# Reading an antibody interface on a bacterial NUDIX protein

The target, a bacterial NUDIX domain-containing protein: MAEKVYGFVLRDGEEERELLVFEHAGIPEAGLQVPGGTVEVGETPLQAVSREVLEESGLPLGGWEAATTFEANGQLWRCYVTTPAMVLPDTWRCEPLGPERAQGLRFEYRWTPLEGGDELAGAQEEARRAVAAFVAGRGG

The starting binder, an antibody Fv: VH: EVQLQQSGTVLARPGTSVKMSCKASGYTSTNDYVHWVKQRPGQGLEWIGSIYLGNGKTNYKQKFKGKAKLTAVTSASTAYMEVNSLTNEDSAVYYCTRVDFYGRSEYWGQGTLVTVSA VL: DIQMTQTTSSLSASLGDRVTIGCRASQDITFIVNWYQQKPDGAVRLLIYYADRLYSGVPSRFSGSGSGTHFSLTISNLEQEDIGTYFCHQAYGLPFTFGSGTKLEIK

Structure prediction before any mutation:
Amino acid sequence: MAEKVYGFVLRDGEEERELLVFEHAGIPEAGLQVPGGTVEVGETPLQAVSREVLEESGLPLGGWEAATTFEANGQLWRCYVTTPAMVLPDTWRCEPLGPERAQGLRFEYRWTPLEGGDELAGAQEEARRAVAAFVAGRGG
Amino acid sequence: EVQLQQSGTVLARPGTSVKMSCKASGYTSTNDYVHWVKQRPGQGLEWIGSIYLGNGKTNYKQKFKGKAKLTAVTSASTAYMEVNSLTNEDSAVYYCTRVDFYGRSEYWGQGTLVTVSA
Amino acid sequence: DIQMTQTTSSLSASLGDRVTIGCRASQDITFIVNWYQQKPDGAVRLLIYYADRLYSGVPSRFSGSGSGTHFSLTISNLEQEDIGTYFCHQAYGLPFTFGSGTKLEIK
């Protein structure tokens, strides 16, 4: 069973917590997503989420907390959350590294409310709801 | 070239406060972050906290909450740190450093020496 | 807090030597480690970021390696100007922390 990691990057917005999301430029049918990918051989899940977020967003983020783990699409999904200390841009465009770069993909990043915001693609929406519950449960 | 100029040496008595400055010059972005770092004599570097010059948002290491206060005047490209209720343990060199989007401390001020003595 | 440990506090070497300075993190911090040099006059500069990337303008005789919990800085072909104290630094999580430093001296 393939092991996947997803990085849920949060910030405090003016009225509520916001989640960092991206869209594939020119491919609206891919839907709204968070950065993530497969854990590589010799890599811990924590190392994988830091690497995938760097590759797919350009952000070298740490401070990851494990929020939830569940099965989706025949895979084991490990979802991590972080609230970075540094102020991040409201929007930006990223040419991701790795296989997606060879396909010419570009990711357009923006923020949406963690709760009550735009729906994420597929099983990532179930992951978002679990992450929101985790964040609320720790008193956040 | 970006340069960080810090205010001069301070001699202070216990129980008083000191406010020091860090002025940036050169071409800087509106996403300027200033971090403050403490170094006691013969010791290593200790992170105090940070301030974003664009909106004044701060983060502090827990031991410095209530002890240090970070502020900024964005139009003057100047960050400030005030350390209150001084004791001998506050005697140190205090550095400001500009930290980029990627967590790198690219530019460092020359340091401000604070000496607290009775 | 994440503790960064540099067990060697002082290191003596000869000009032209290859030296390696180690640093250990108290938890997995992935690759988010920087190395700084503090000159004897107190001036601080960035050498290496993200564990192994050379900062612009830093001589190529400096290199970094490591991931997870173990990191090192290597100086090949040691020169007189390399005298100073070397600090590792994690920017993985708050509060950001430095190692205690390794002072490099020429014998």

The site combines a helical face (target L46, Q47, S50, R51 and L54) with loop residues, including T44, G58 to W64 and A85 to V87. The light chain covers the helix, the heavy chain reaches V87, and both meet around P60. Numbering is sequential along each chain.

All structures and binding outcomes here are computed rather than measured. Each variant is built from and compared with the baseline, the best design so far.

## The loops and the helical face

The first variant combines heavy Y to F at position 33, heavy F to N at position 101 and light I to L at position 32. It is predicted to perform far worse than the baseline. Heavy Y33 packs against target M86 and V87 and hydrogen-bonds to the V87 backbone, heavy F101 meets L59 and P89, and light I32 meets L61. The variant has no reliable pose, but losing a hydroxyl and a nonpolar ring could both matter.

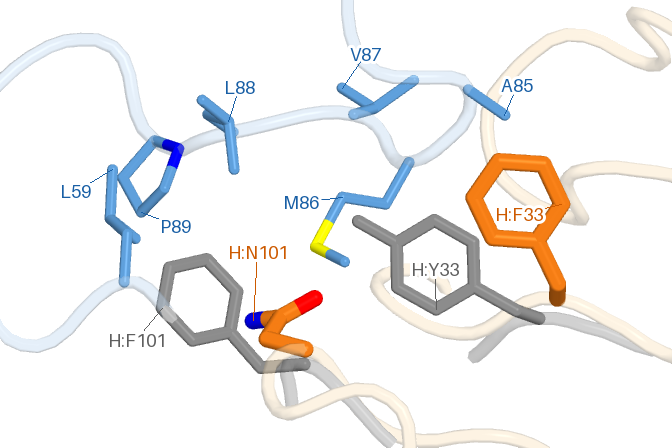
Heavy Y to F at position 33 and F to N at position 101 near target L59, M86, V87 and P89, with old side chains gray, new ones orange and target residues blue. These views use one predicted model apiece and draw its polar contacts as dashes; some don't hold up in repeat predictions, and the text doesn't count them.

Next come light F to K at position 31, I to Q at position 32 and Y to S at position 50. This variant is a much weaker predicted binder. Light F31 lies against target S50, R51 and L54, and light Y50 against L54 and P60. No dependable pose emerges, perhaps because polar side chains now face largely nonpolar surface.

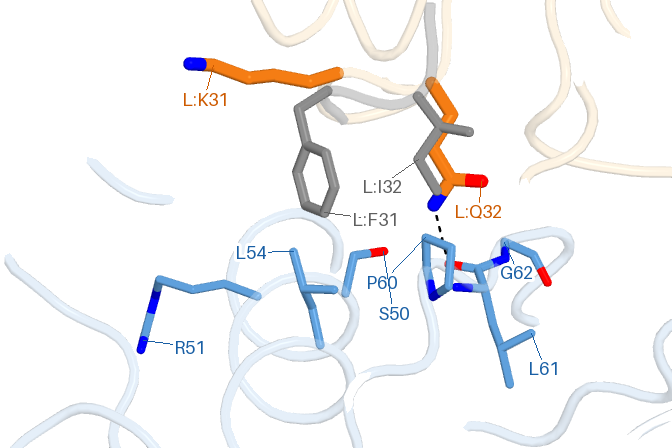
Light I to Q at position 32 and F to K at position 31 near target S50, R51, L54 and L61.

With heavy V to M at position 34, light F to M at position 31 and light Y to V at position 92, computed binding is judged far worse. Heavy V34 has no steady target contact, whereas light Y92 rests on target G62 and G63 and makes a backbone-to-backbone hydrogen bond with G63. Two contacting rings vanish together and the pose is uncertain, so no one mutation can be blamed.

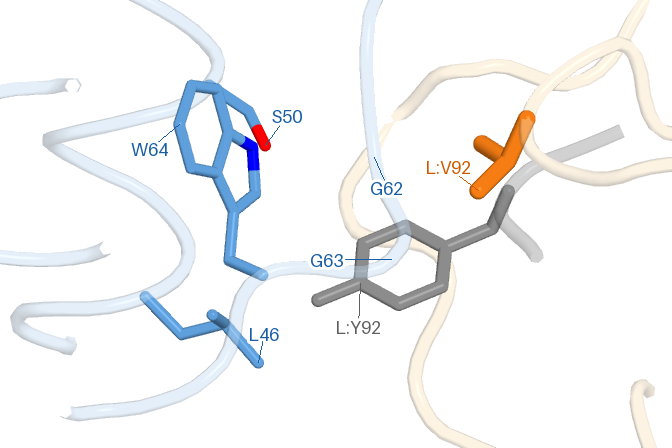
Light Y to V at position 92 near target G62, G63 and W64.

Grafting only light Y to W at position 92 onto the baseline greatly loosens its predicted grip. The model cannot place the variant convincingly. Glycines expose backbone that a flat ring can lie against, but tryptophan's larger ring may not fit this stretch.

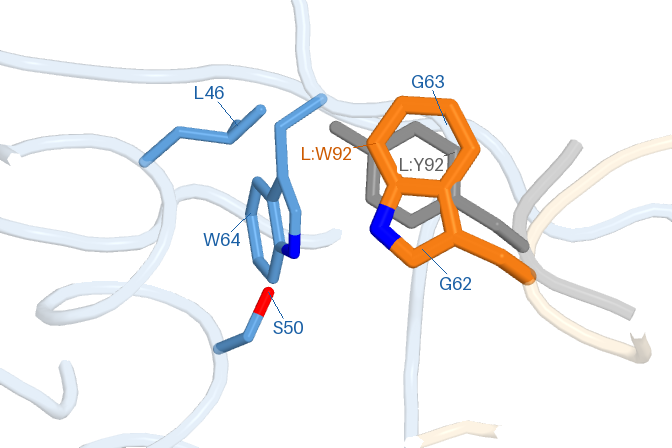
Light Y to W at position 92 beside target G62, G63 and W64.

For heavy Y to W at position 52, light T to M at position 30 and light L to N at position 94, the computed outcome is strongly negative. Heavy Y52 packs against target V87 and light L94 against A85. Light T30 fits among L46, Q47 and S50, donating or accepting a hydrogen bond at S50 through chemistry that methionine's side chain lacks. Without a trustworthy pose, these effects cannot be separated.

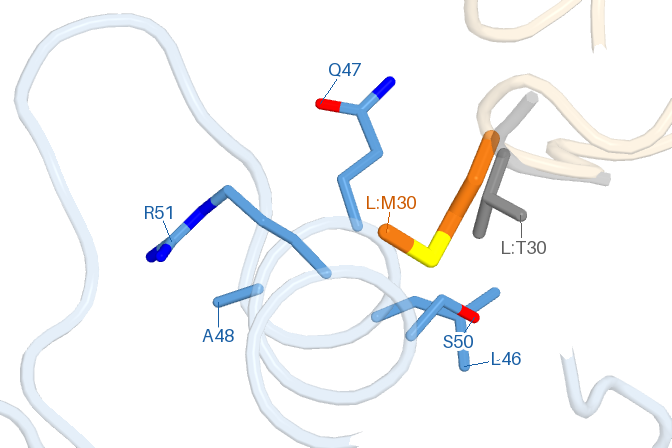
Light T to M at position 30, laid onto the baseline pose near target L46, Q47 and S50.

A variant with heavy Y to N at position 52, heavy N to L at position 59 and light Y to W at position 92 performs far worse in prediction. It has no settled pose. Heavy N59 only grazes target A85 in the baseline, and the light tryptophan is already costly alone, so we learn little about either heavy mutation.

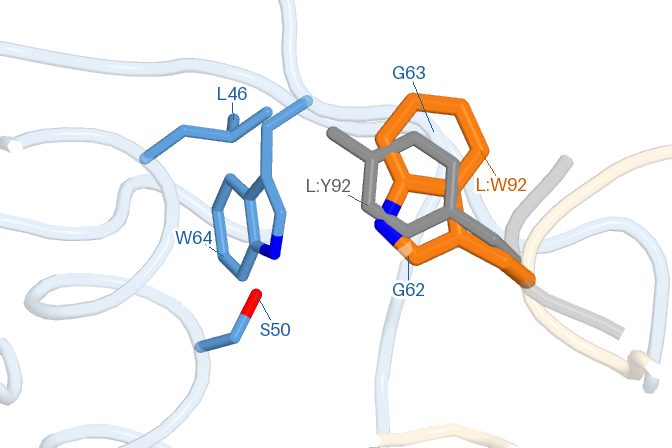
Light Y to W at position 92 near target S50, G62 and G63.

Combining heavy Y to V at position 33, heavy F to L at position 101 and light I to F at position 32 yields a much weaker predicted binder. The rings facing target V87 and L59 give way to smaller side chains, while the residue facing L61 grows. The pose is unresolved, but staying hydrophobic is evidently not enough.

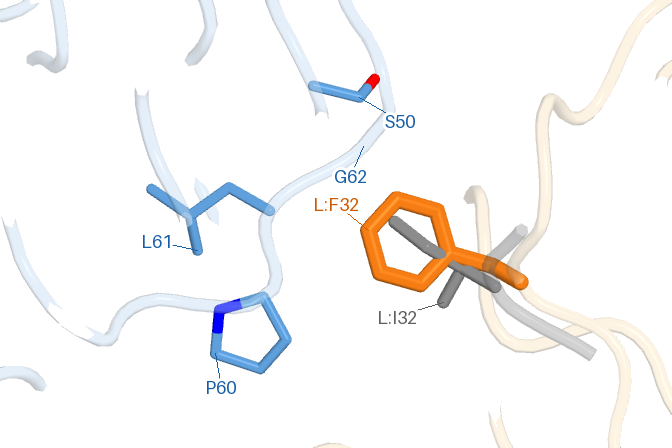
Light I to F at position 32 near target P60, L61 and G62.

## Around the proline and the helix

With heavy Y to D at position 102, predicted binding is judged far worse. The tyrosine packs against target P60, and the variant finds no reliable pose. One possible reason is that a short, negatively charged side chain is hard to accommodate beside proline.

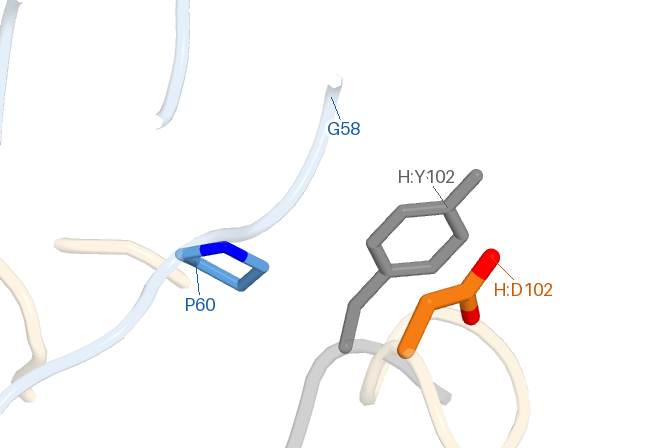
Heavy Y to D at position 102, laid onto the baseline pose near target G58 and P60.

Introducing light F to W at position 31 sharply loosens the modelled grip, leaving the pose uncertain. Phenylalanine's fit against target S50, R51 and L54 seems specific, since lysine and methionine also appear only in much poorer variants, albeit with other mutations.

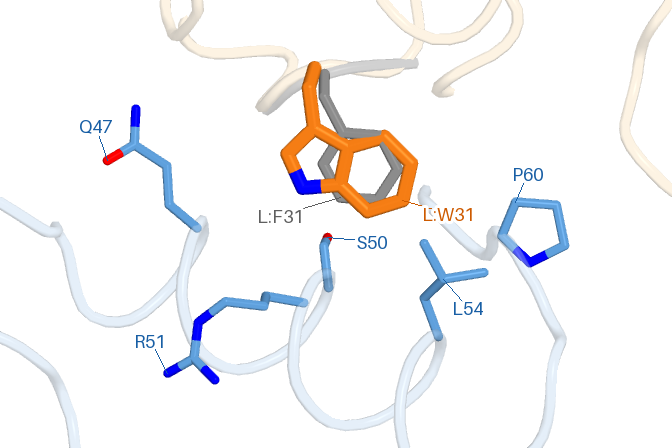
Light F to W at position 31 near target S50, R51 and L54.

For light I to L at position 32 alone, the computed outcome is positive, and this becomes the baseline. Leucine keeps the contact with target L61 and adds P60. It is the same size as isoleucine but branches farther from the backbone, which probably suits this surface. The first variant's loss therefore likely comes from its heavy mutations.

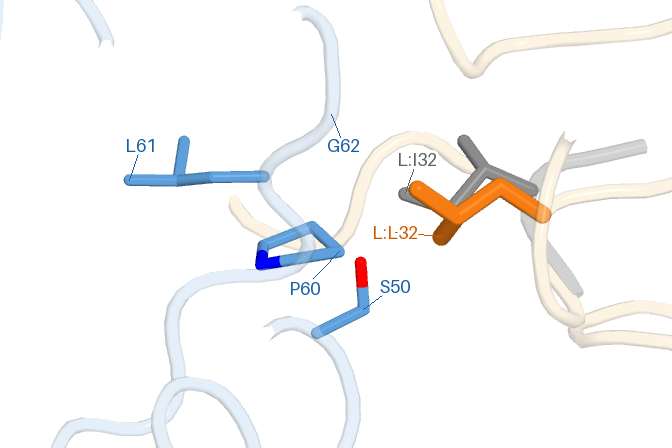
Light I to L at position 32 near target P60 and L61.

## Light CDR3 and its surroundings

The variant with light G to I at position 93 is predicted to perform better than the baseline and replaces it. Glycine has no steady target contact, while isoleucine packs against target G63. The gain plausibly comes from covering more of that loop, and perhaps from stiffening the binder's own.

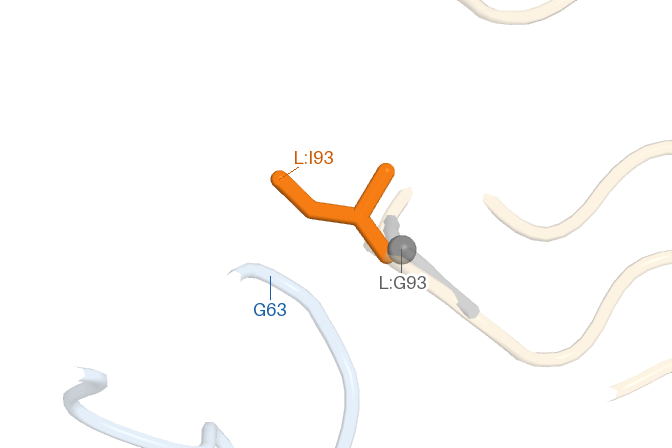
Light G to I at position 93 beside target G63.

Light F to Y at position 96 gives a predicted binder neither clearly stronger nor weaker, so the baseline stays. Neither ring makes steady contact with the target, and the added hydroxyl has no evident partner there.

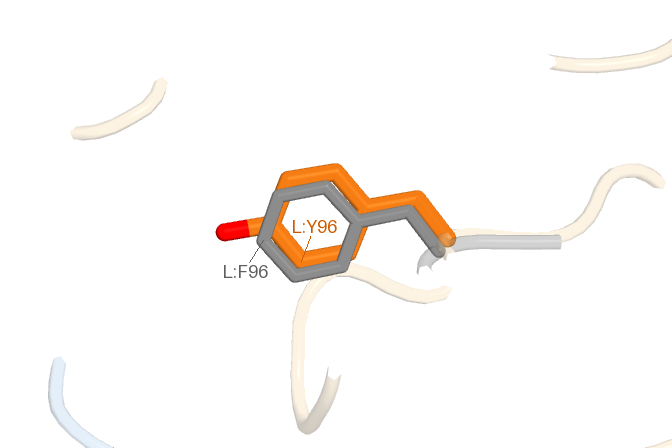
Light F to Y at position 96, with no target residue close enough to draw.

With light Y to N at position 92, computed binding is judged far worse. In the current baseline, the tyrosine packs along target G62, G63 and W64 and hydrogen-bonds to the backbone of G63 and W64. Asparagine offers only a hydrogen bond to the G62 backbone. Heavy F101 gains contact with target G58 and W92, and light F96 with M86, but these apparently cannot compensate.

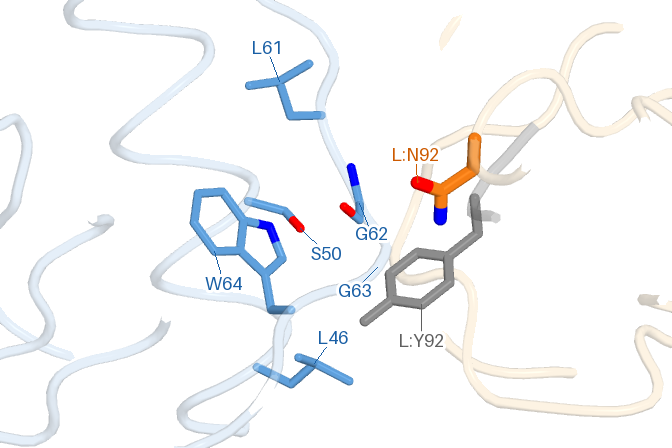
Light Y to N at position 92 near target G62, G63 and W64.

Placing light Y to I at position 92 on the baseline greatly weakens its predicted hold, and no credible pose results. Isoleucine has nonpolar bulk but neither the flat ring nor the hydroxyl. Together with the other replacements, this suggests a site matched closely to tyrosine.

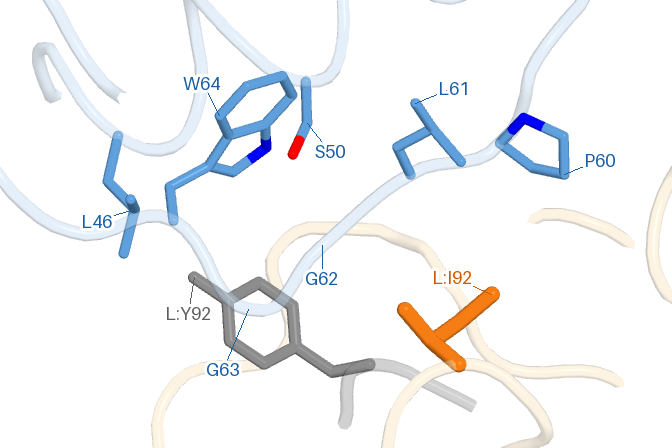
Light Y to I at position 92 near target G62, G63 and W64.

For heavy N to Y at position 59, heavy G to R at position 103 and light Y to G at position 92, the computed outcome is strongly negative. The original heavy residues only brush target A85 and P60, respectively. The variant cannot be placed reliably, and losing light Y92 could explain that by itself.

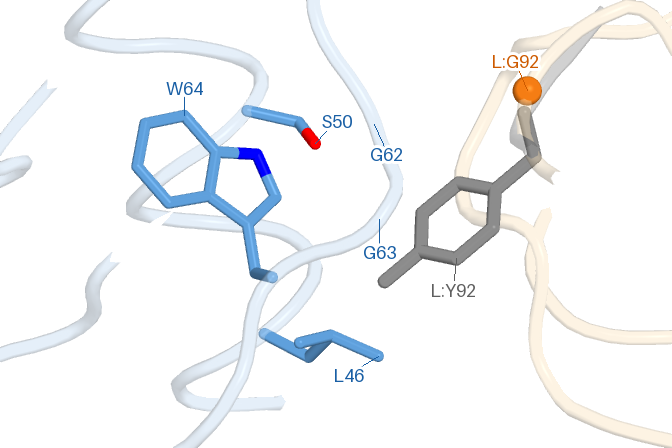
Light Y to G at position 92, laid onto the baseline pose near target G62, G63 and W64.

## Heavy CDR2 and the two CDR3 loops

Heavy Y to E at position 52 is predicted to perform far worse than the baseline. Both residues pack against target V87, so the contacts alone do not explain it. Putting a charge against valine may be costly, though the earlier tryptophan and asparagine variants leave open a need for tyrosine itself.

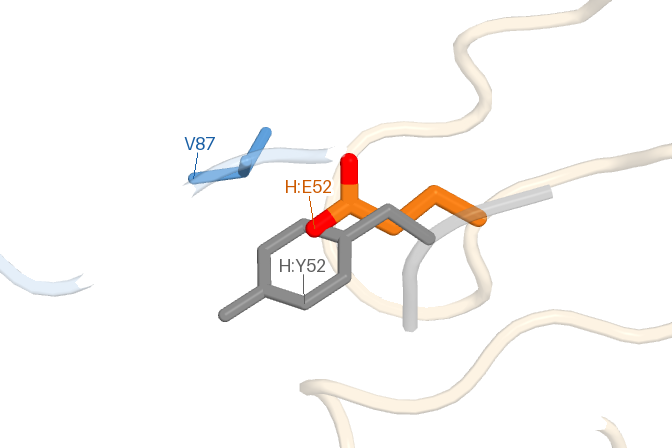
Heavy Y to E at position 52 beside target V87.

Combining heavy Y to R at position 102, light A to F at position 91 and light F to Y at position 96 gives a stronger predicted binder, which becomes the baseline. Light F91 packs against target P60, where alanine has no steady contact. Heavy Y102 by now only skims G58 and P60, and arginine skims just P60. Light Y96 grazes M86, while heavy F101 loses P89. The new ring against proline is an appealing explanation, but no variant isolates it. Arginine's acceptance suggests that the earlier aspartate problem involves more than losing a ring.

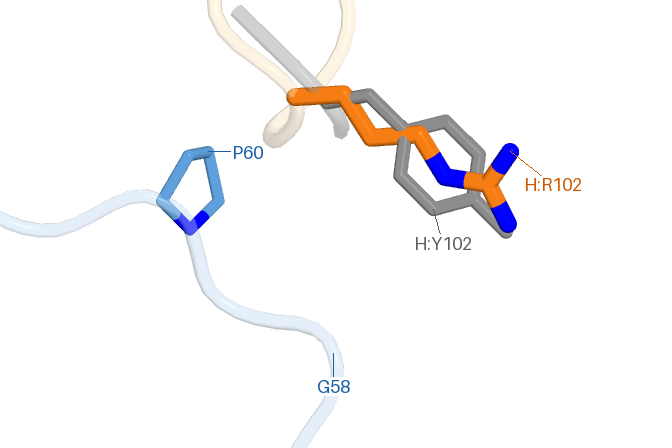
Heavy Y to R at position 102 near target G58 and P60.

## The whole interface

The best design overall: VH: EVQLQQSGTVLARPGTSVKMSCKASGYTSTNDYVHWVKQRPGQGLEWIGSIYLGNGKTNYKQKFKGKAKLTAVTSASTAYMEVNSLTNEDSAVYYCTRVDFRGRSEYWGQGTLVTVSA VL: DIQMTQTTSSLSASLGDRVTIGCRASQDITFLVNWYQQKPDGAVRLLIYYADRLYSGVPSRFSGSGSGTHFSLTISNLEQEDIGTYFCHQFYILPYTFGSGTKLEIK

It carries light L32, F91, I93 and Y96 and heavy R102. It is predicted to bind far better than the starting antibody, with a confidently modelled interface.

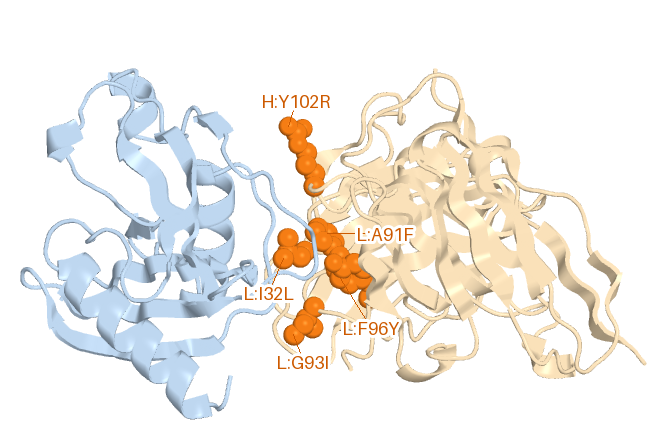
The final complex, with the target pale blue, the binder pale orange and side chains that differ from the start as orange spheres.

The predictions favor keeping tyrosine at light 92, along target G62 to W64, with isoleucine beside it at light 93. They favor phenylalanine at light 31 against the helix, leucine at light 32 against P60 and L61, and tyrosine at heavy 52 against V87.

Other positions have less direct support. Light Y50 and F91 put rings against target P60, heavy F101 covers L59, and light L94 meets A85. Hydrogen bonds link light D28 to T44, light T30 to S50, and heavy Y33 to the backbone of A85 and V87.

Avoid acidic residues at heavy 52 and 102, tryptophan at light 31, and replacements for light Y92. In these predictions, the target rewards keeping its well-fitted rings in place and adding nonpolar contact along the loop from P60 to G63.